The target is a glutaredoxin family protein from Gammaproteobacteria.

Target sequence: MGTVTRTFFRGVRSALTPAMLAFDRFGKPTPVERSAEAQAEVDRACQDLTLYQFRTCPFCVKVRHEIHRLALPIALRDTREDPAAKEALQAGGGRTMVPCLAIAGEGSETRWLYESEEIKRYLRHRFEPASTG

Starting binder: SNEELWEEAFDIHDRFVKENGEAARNAFLSLGGDEEDLEEFMEIYKQLAFILIVAELAEERARQ

The predicted pose of the binder on its target:
Amino acid sequence: MGTVTRTFFRGVRSALTPAMLAFDRFGKPTPVERSAEAQAEVDRACQDLTLYQFRTCPFCVKVRHEIHRLALPIALRDTREDPAAKEALQAGGGRTMVPCLAIAGEGSETRWLYESEEIKRYLRHRFEPASTG
Amino acid sequence: SNEELWEEAFDIHDRFVKENGEAARNAFLSLGGDEEDLEEFMEIYKQLAFILIVAELAEERARQ
């Protein structure tokens, strides 16, 4: 009973995968432009950030597109293909839900930020280039 | 533009899952769904909803 149901669900999800991969690849926004110095500061700040995600998750696509728009070289860990990533997410954040942004603190606890809108809000607040008008 | 389509799709999807996801989860369990399969069911639900939202938005823009 449960094995037939699980096999059916995996089959359905596999059928959805090509569309989700296409959305991930072809829906990326144009990234912001920064001076080389500003981008170097952003790149250093991103060394403290890791996004726990998987490719076909729609909320993860949403966050990865924002990461791309903001030109953020944030490390990605895949919780479906890398069991160590799933274990680290469970142990640190307490849930295996994705997306989750891990924010390392200097000498303090890692902050585990869940929910795609909260993650986008955090990234925009920290990294959105100032408007010049 | 394509960026506006994607932004709208993400917004509609987020609201849709927030408004309907708990009911979908409860319906799956009430109909005899196994709790160990719940994560897979909810992922399918979220992916299918997103695909359909994108398809509908794309169709609307093609008519205009």

All structures and binding outcomes here are computed predictions, not laboratory measurements.

## Variant 1: V54F

Problem: The reference, our best binder so far, is initially the starting design. What does V54F do to it?

Solution: The edit is predicted to be neutral. Both side chains rest against target F23 from the binder's second helix, so the ring finds no new partner. The reference stays.

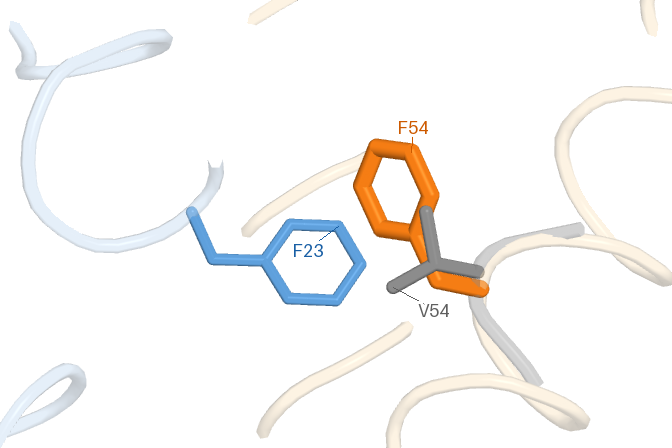
V54F beside target F23, with the old side chain gray, the new one orange and target residues blue. Dashes in these pictures mark polar contacts in a single prediction; the text goes by what most predictions agree on, which may be fewer bonds.

## Variant 2: F28Y+Q47L

Problem: How does F28Y+Q47L fare?

Solution: Predicted binding is much weaker. Binder Q47 hydrogen-bonds to target T56 and packs against M20, T56 and P58, whereas leucine reaches only L16 and M20. On the first helix, Y28 nearly loses touch with target F9. Either loss could be responsible.

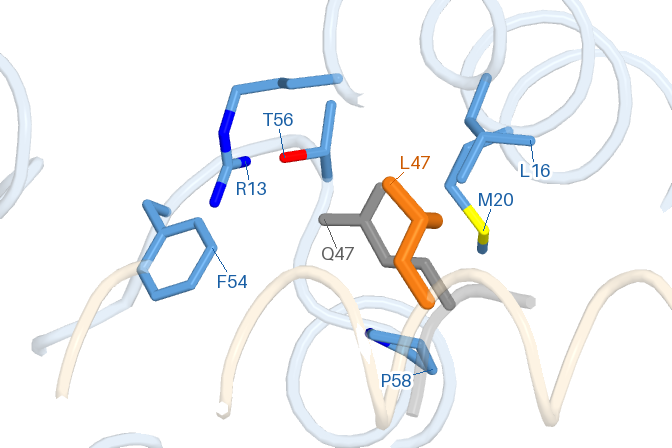
Q47L with target L16, M20, T56 and P58.

## Variant 3: I44L+F50Y

Problem: What follows from I44L+F50Y?

Solution: The pair ranks worse. Binder L44 keeps target F9 and V12 and adds R13, while Y50 retains M20, F23 and P58. These contacts don't explain the drop, though a hydroxyl may suit that greasy patch poorly.

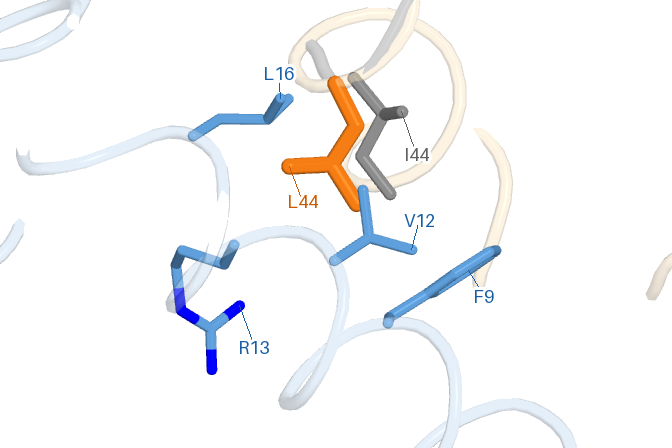
I44L with target F9, V12, R13 and L16.

## Variant 4: H13F+K46Y

Problem: Does the target welcome the aromatic pair H13F+K46Y?

Solution: It is computed to be unfavorable. Binder position 13 still meets target P58 and F59, and position 46 still meets F59. Farther away, binder E36 and D37 lose their salt bridges to target R6, which may contribute.

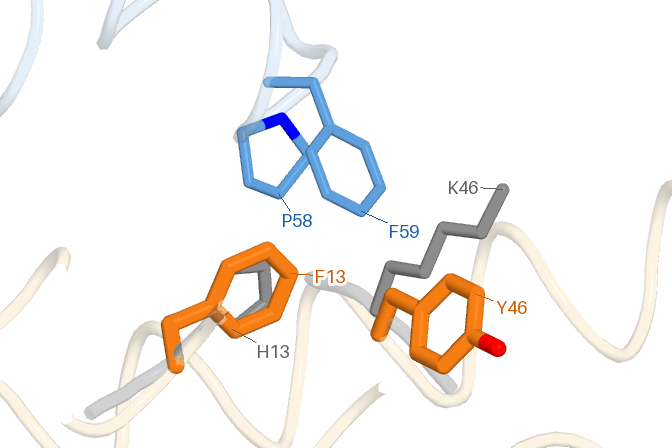
H13F+K46Y with target P58 and F59.

## Variant 5: E39R+F50Y

Problem: What happens with E39R+F50Y?

Solution: This variant ranks far worse, with no reliable placement on the target. Binder E39 only grazes target T96, while F50 lies against M20, F23 and P58. A second setback involving F50Y casts suspicion on tyrosine without isolating it.

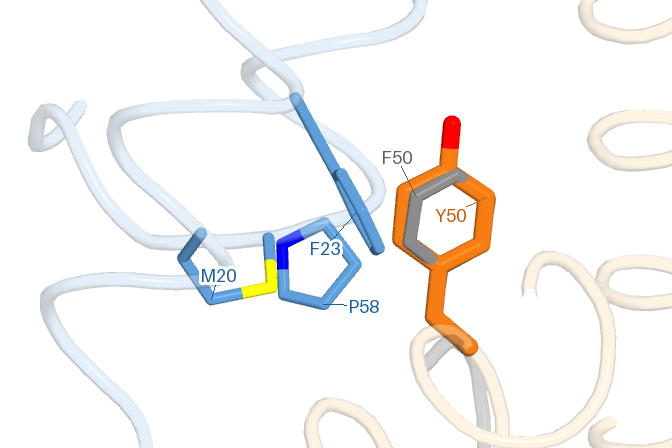
F50Y with target M20, F23 and P58.

## Variant 6: E40R+E43D

Problem: How does the interface respond to E40R+E43D?

Solution: The pair is predicted to be strongly deleterious. Binder E40 forms a salt bridge with target R13; arginine puts a positive charge there instead, making repulsion a likely cause. D43 trades packing on target F54 for a bridge to R80, and binder Q47 loses its hydrogen bonds to T56.

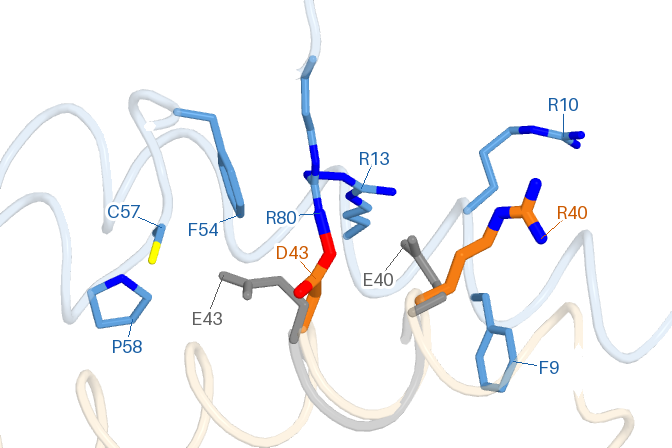
E40R+E43D with target F9, R13, F54 and R80.

## Variant 7: K46H

Problem: What about K46H alone?

Solution: It is predicted to bind better. Lysine touches only target F59, while histidine also reaches P58, and binder E43 gains a salt bridge to target R80. The compact ring probably fits this ridge more snugly. K46H enters the reference.

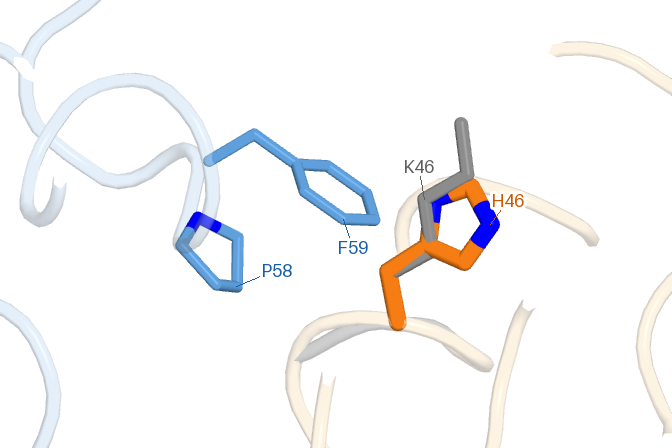
K46H with target P58 and F59.

## Variant 8: D14S+I51M

Problem: Where does D14S+I51M rank?

Solution: Far below the reference. Serine replaces binder D14's salt bridge to target K62 with a hydrogen bond, though it also removes a negative charge near E117. Binder M51 keeps target L16, A19 and F23 but loses M20. The missing bridge is a plausible, unproven cause.

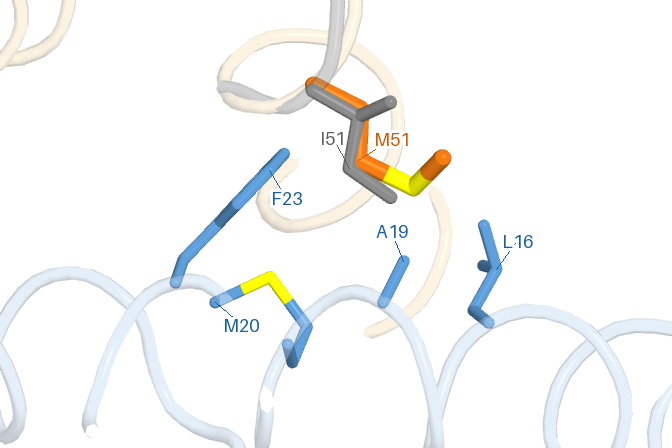
I51M with target L16, A19, M20 and F23.

## Variant 9: F10I+Q47W

Problem: What is the effect of F10I+Q47W?

Solution: Predicted binding is far weaker, and the complex is too uncertain to read. In the reference, binder F10 covers target V61, K62 and H65, and Q47 nestles among M20, T56 and P58. Isoleucine may cover too little, or tryptophan may crowd its site.

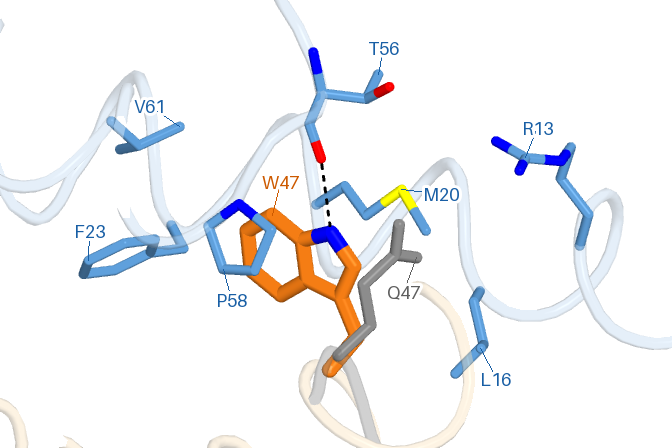
Q47W with target M20, T56 and P58.

## Variant 10: Q47L+F50E

Problem: Does Q47L+F50E help or hurt?

Solution: It is computed to be highly unfavorable, leaving no trustworthy binding arrangement. Both original binder residues contact target M20 and P58. Burying glutamate against such nonpolar surface would be costly, although leucine may share the blame.

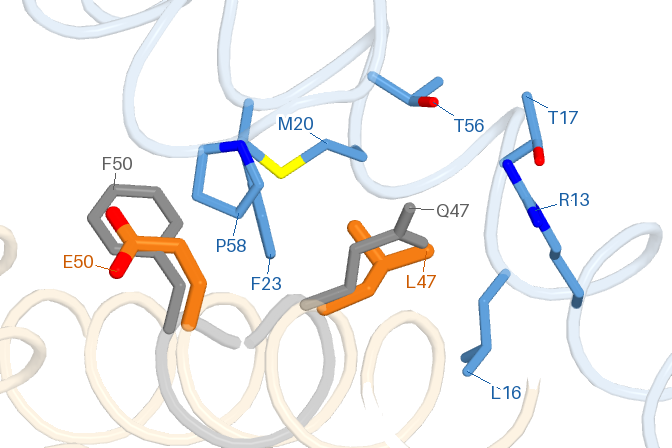
Q47L+F50E with target M20, F23, T56 and P58.

## Variant 11: E43V

Problem: What does E43V change?

Solution: It ranks about level with the reference, which is kept. Valine preserves packing on target F54 but gives up salt bridges to R13 and R80. Binder E40 picks up R80, perhaps compensating.

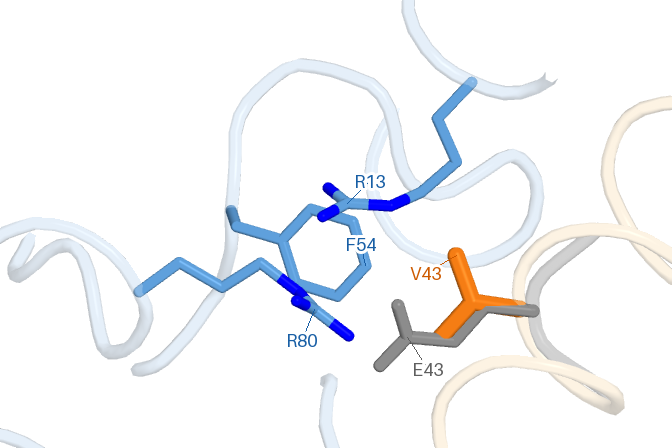
E43V with target R13, F54 and R80.

## Variant 12: E36R+Q47H

Problem: How does E36R+Q47H compare?

Solution: It is predicted to bind much worse, and its position on the target is unclear. E36R reverses a charge that pairs with target R6, while Q47H puts a rigid ring into the site between target M20, T56 and P58. Either could be disruptive.

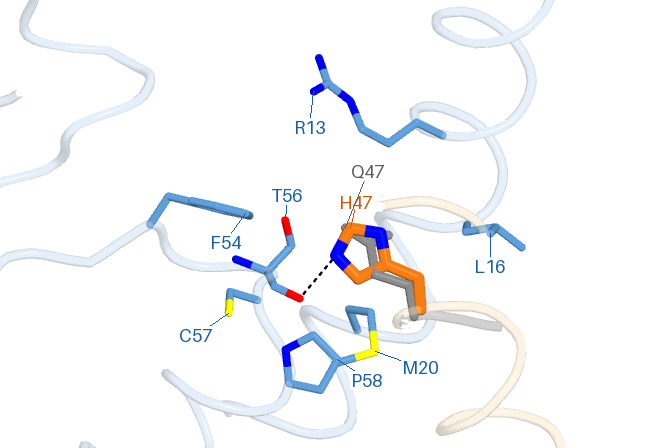
Q47H with target M20, T56 and P58.

## Variant 13: W6Q+Q47Y

Problem: What comes of W6Q+Q47Y?

Solution: The variant ranks far worse, without a dependable bound structure. Binder W6 lies over target F23 and G27, a surface that polar glutamine may cover poorly. Tyrosine could also be too bulky for the space Q47 fills.

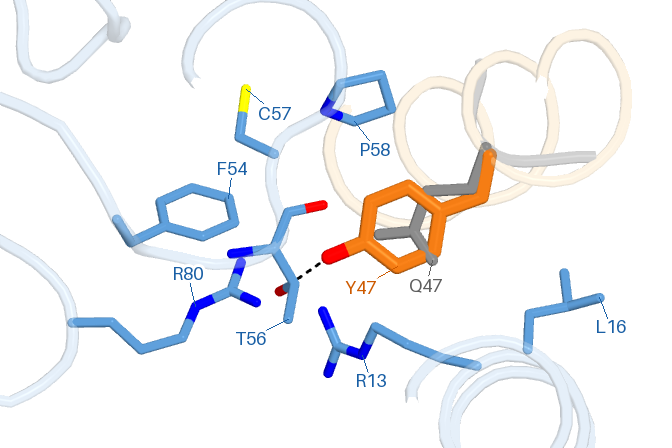
Q47Y with target L16, T56 and P58.

## Variant 14: E36Y+I44W

Problem: Is there room for E36Y+I44W?

Solution: The pair is predicted to be very deleterious. Binder Y36 loses the salt bridge to target R6 and hardly contacts it. W44 adds target R13 to F9 and V12, but binder E40 comes away from F9. Lost charge pairing or crowding could explain the result.

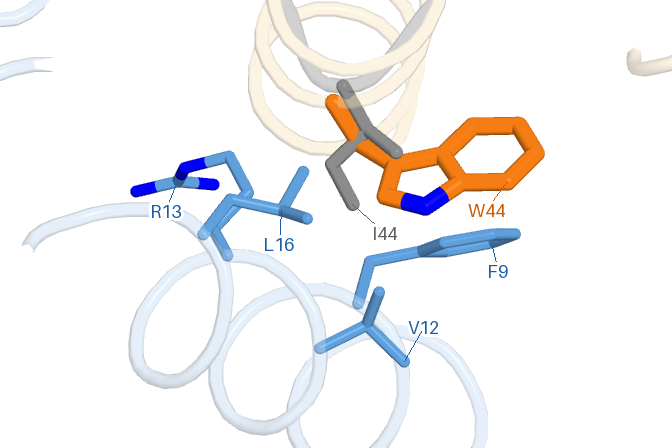
I44W with target F9, V12, R13 and L16.

## Variant 15: F41W+H46Y

Problem: How do the larger rings of F41W+H46Y perform?

Solution: Predicted binding is weaker. Binder W41 meets target F9 just as phenylalanine does, while Y46 keeps F59 but loses P58. This fits the idea that histidine's contact with P58 matters, though the edits aren't tested separately.

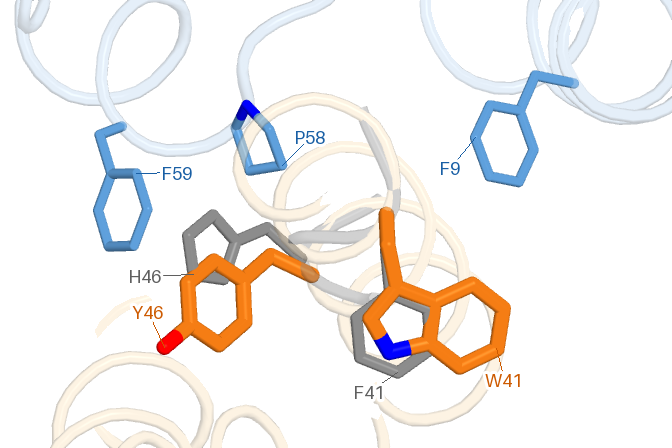
F41W+H46Y with target F9, P58 and F59.

## Variant 16: E40D+I51V

Problem: What does trimming side chains with E40D+I51V do?

Solution: It is predicted to be neutral, so the reference stands. Binder D40 still bridges to target R13 and adds R80. V51 holds L16 and F23 but releases A19 and M20. Losing M20 is therefore unlikely to explain variant 8 by itself.

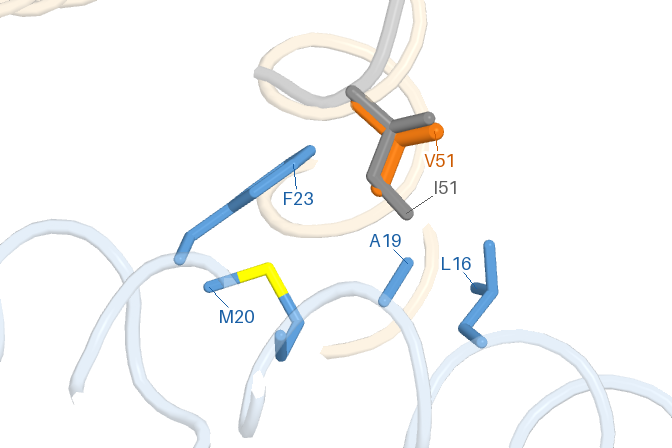
I51V with target L16, A19, M20 and F23.

## Variant 17: E3A+W6M

Problem: What happens at the binder's N-terminus with E3A+W6M?

Solution: The pair is predicted to be beneficial and joins the reference. Binder A3 keeps target P29 but loses the hydrogen bonds to T30, and M6 preserves packing on F23 and G27. Binder N2 gains a hydrogen bond to the backbone of target F26. Smaller side chains may let the helix settle better, but neither edit earns sole credit.

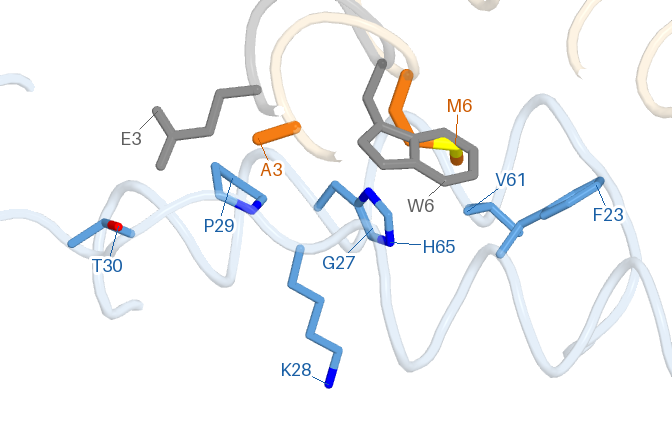
E3A+W6M with target F23, G27, P29 and T30.

## Variant 18: Q47M+A55L

Problem: How does Q47M+A55L turn out?

Solution: It ranks better and becomes the reference. Binder M47 gives up hydrogen bonding to target T56, yet keeps packing on M20, T56 and P58 and adds R13 and L16. Its flexible, unbranched chain seems to span a site that leucine only partly fills. L55 merely brushes target F23, so methionine is the likelier contributor, though it isn't isolated.

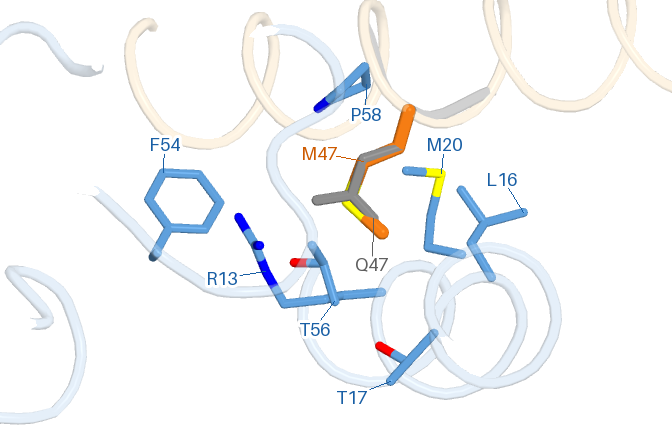
Q47M with target R13, L16, M20, T56 and P58.

## What the target wants

The best design carries E3A+W6M+K46H+Q47M+A55L and is predicted to bind far better than the start, with a confidently modelled interface.

Final binder: SNAELMEEAFDIHDRFVKENGEAARNAFLSLGGDEEDLEEFMEIYHMLAFILIVLELAEERARQ

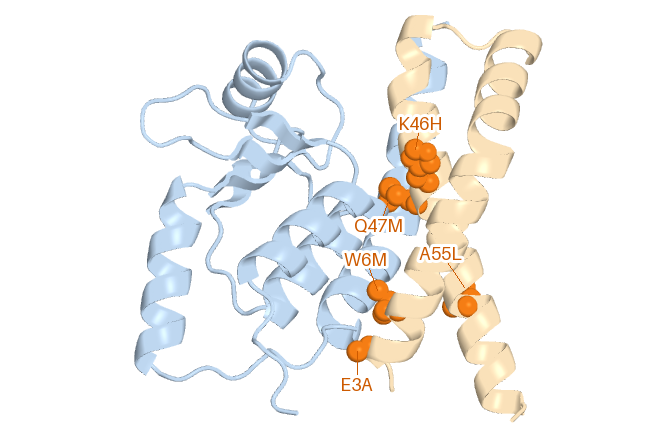
The final complex, with the target pale blue, the binder pale orange and the changed side chains as orange spheres.

The predictions favor a nonpolar core against target L16, M20, F23 and P58: flexible methionine at binder position 47, phenylalanine at 50, and isoleucine or perhaps valine at 51. Binder H46 suits target P58 and F59, and A3 with M6 suits P29, F23 and G27. Binder F10 stays against target V61, K62 and H65, while F28, F41 and I44 surround target F9.

Around that core, the predictions favor acids at binder positions 14 and 40, facing target K62 and R13. Positions 43 and 54 tolerate valine and phenylalanine, respectively.

They disfavor rings or leucine at binder position 47, tyrosine at 46, polar groups at 50, and positive charge facing the target's arginines. Those warnings all come from paired edits, so they are less certain than the predicted gain from K46H alone.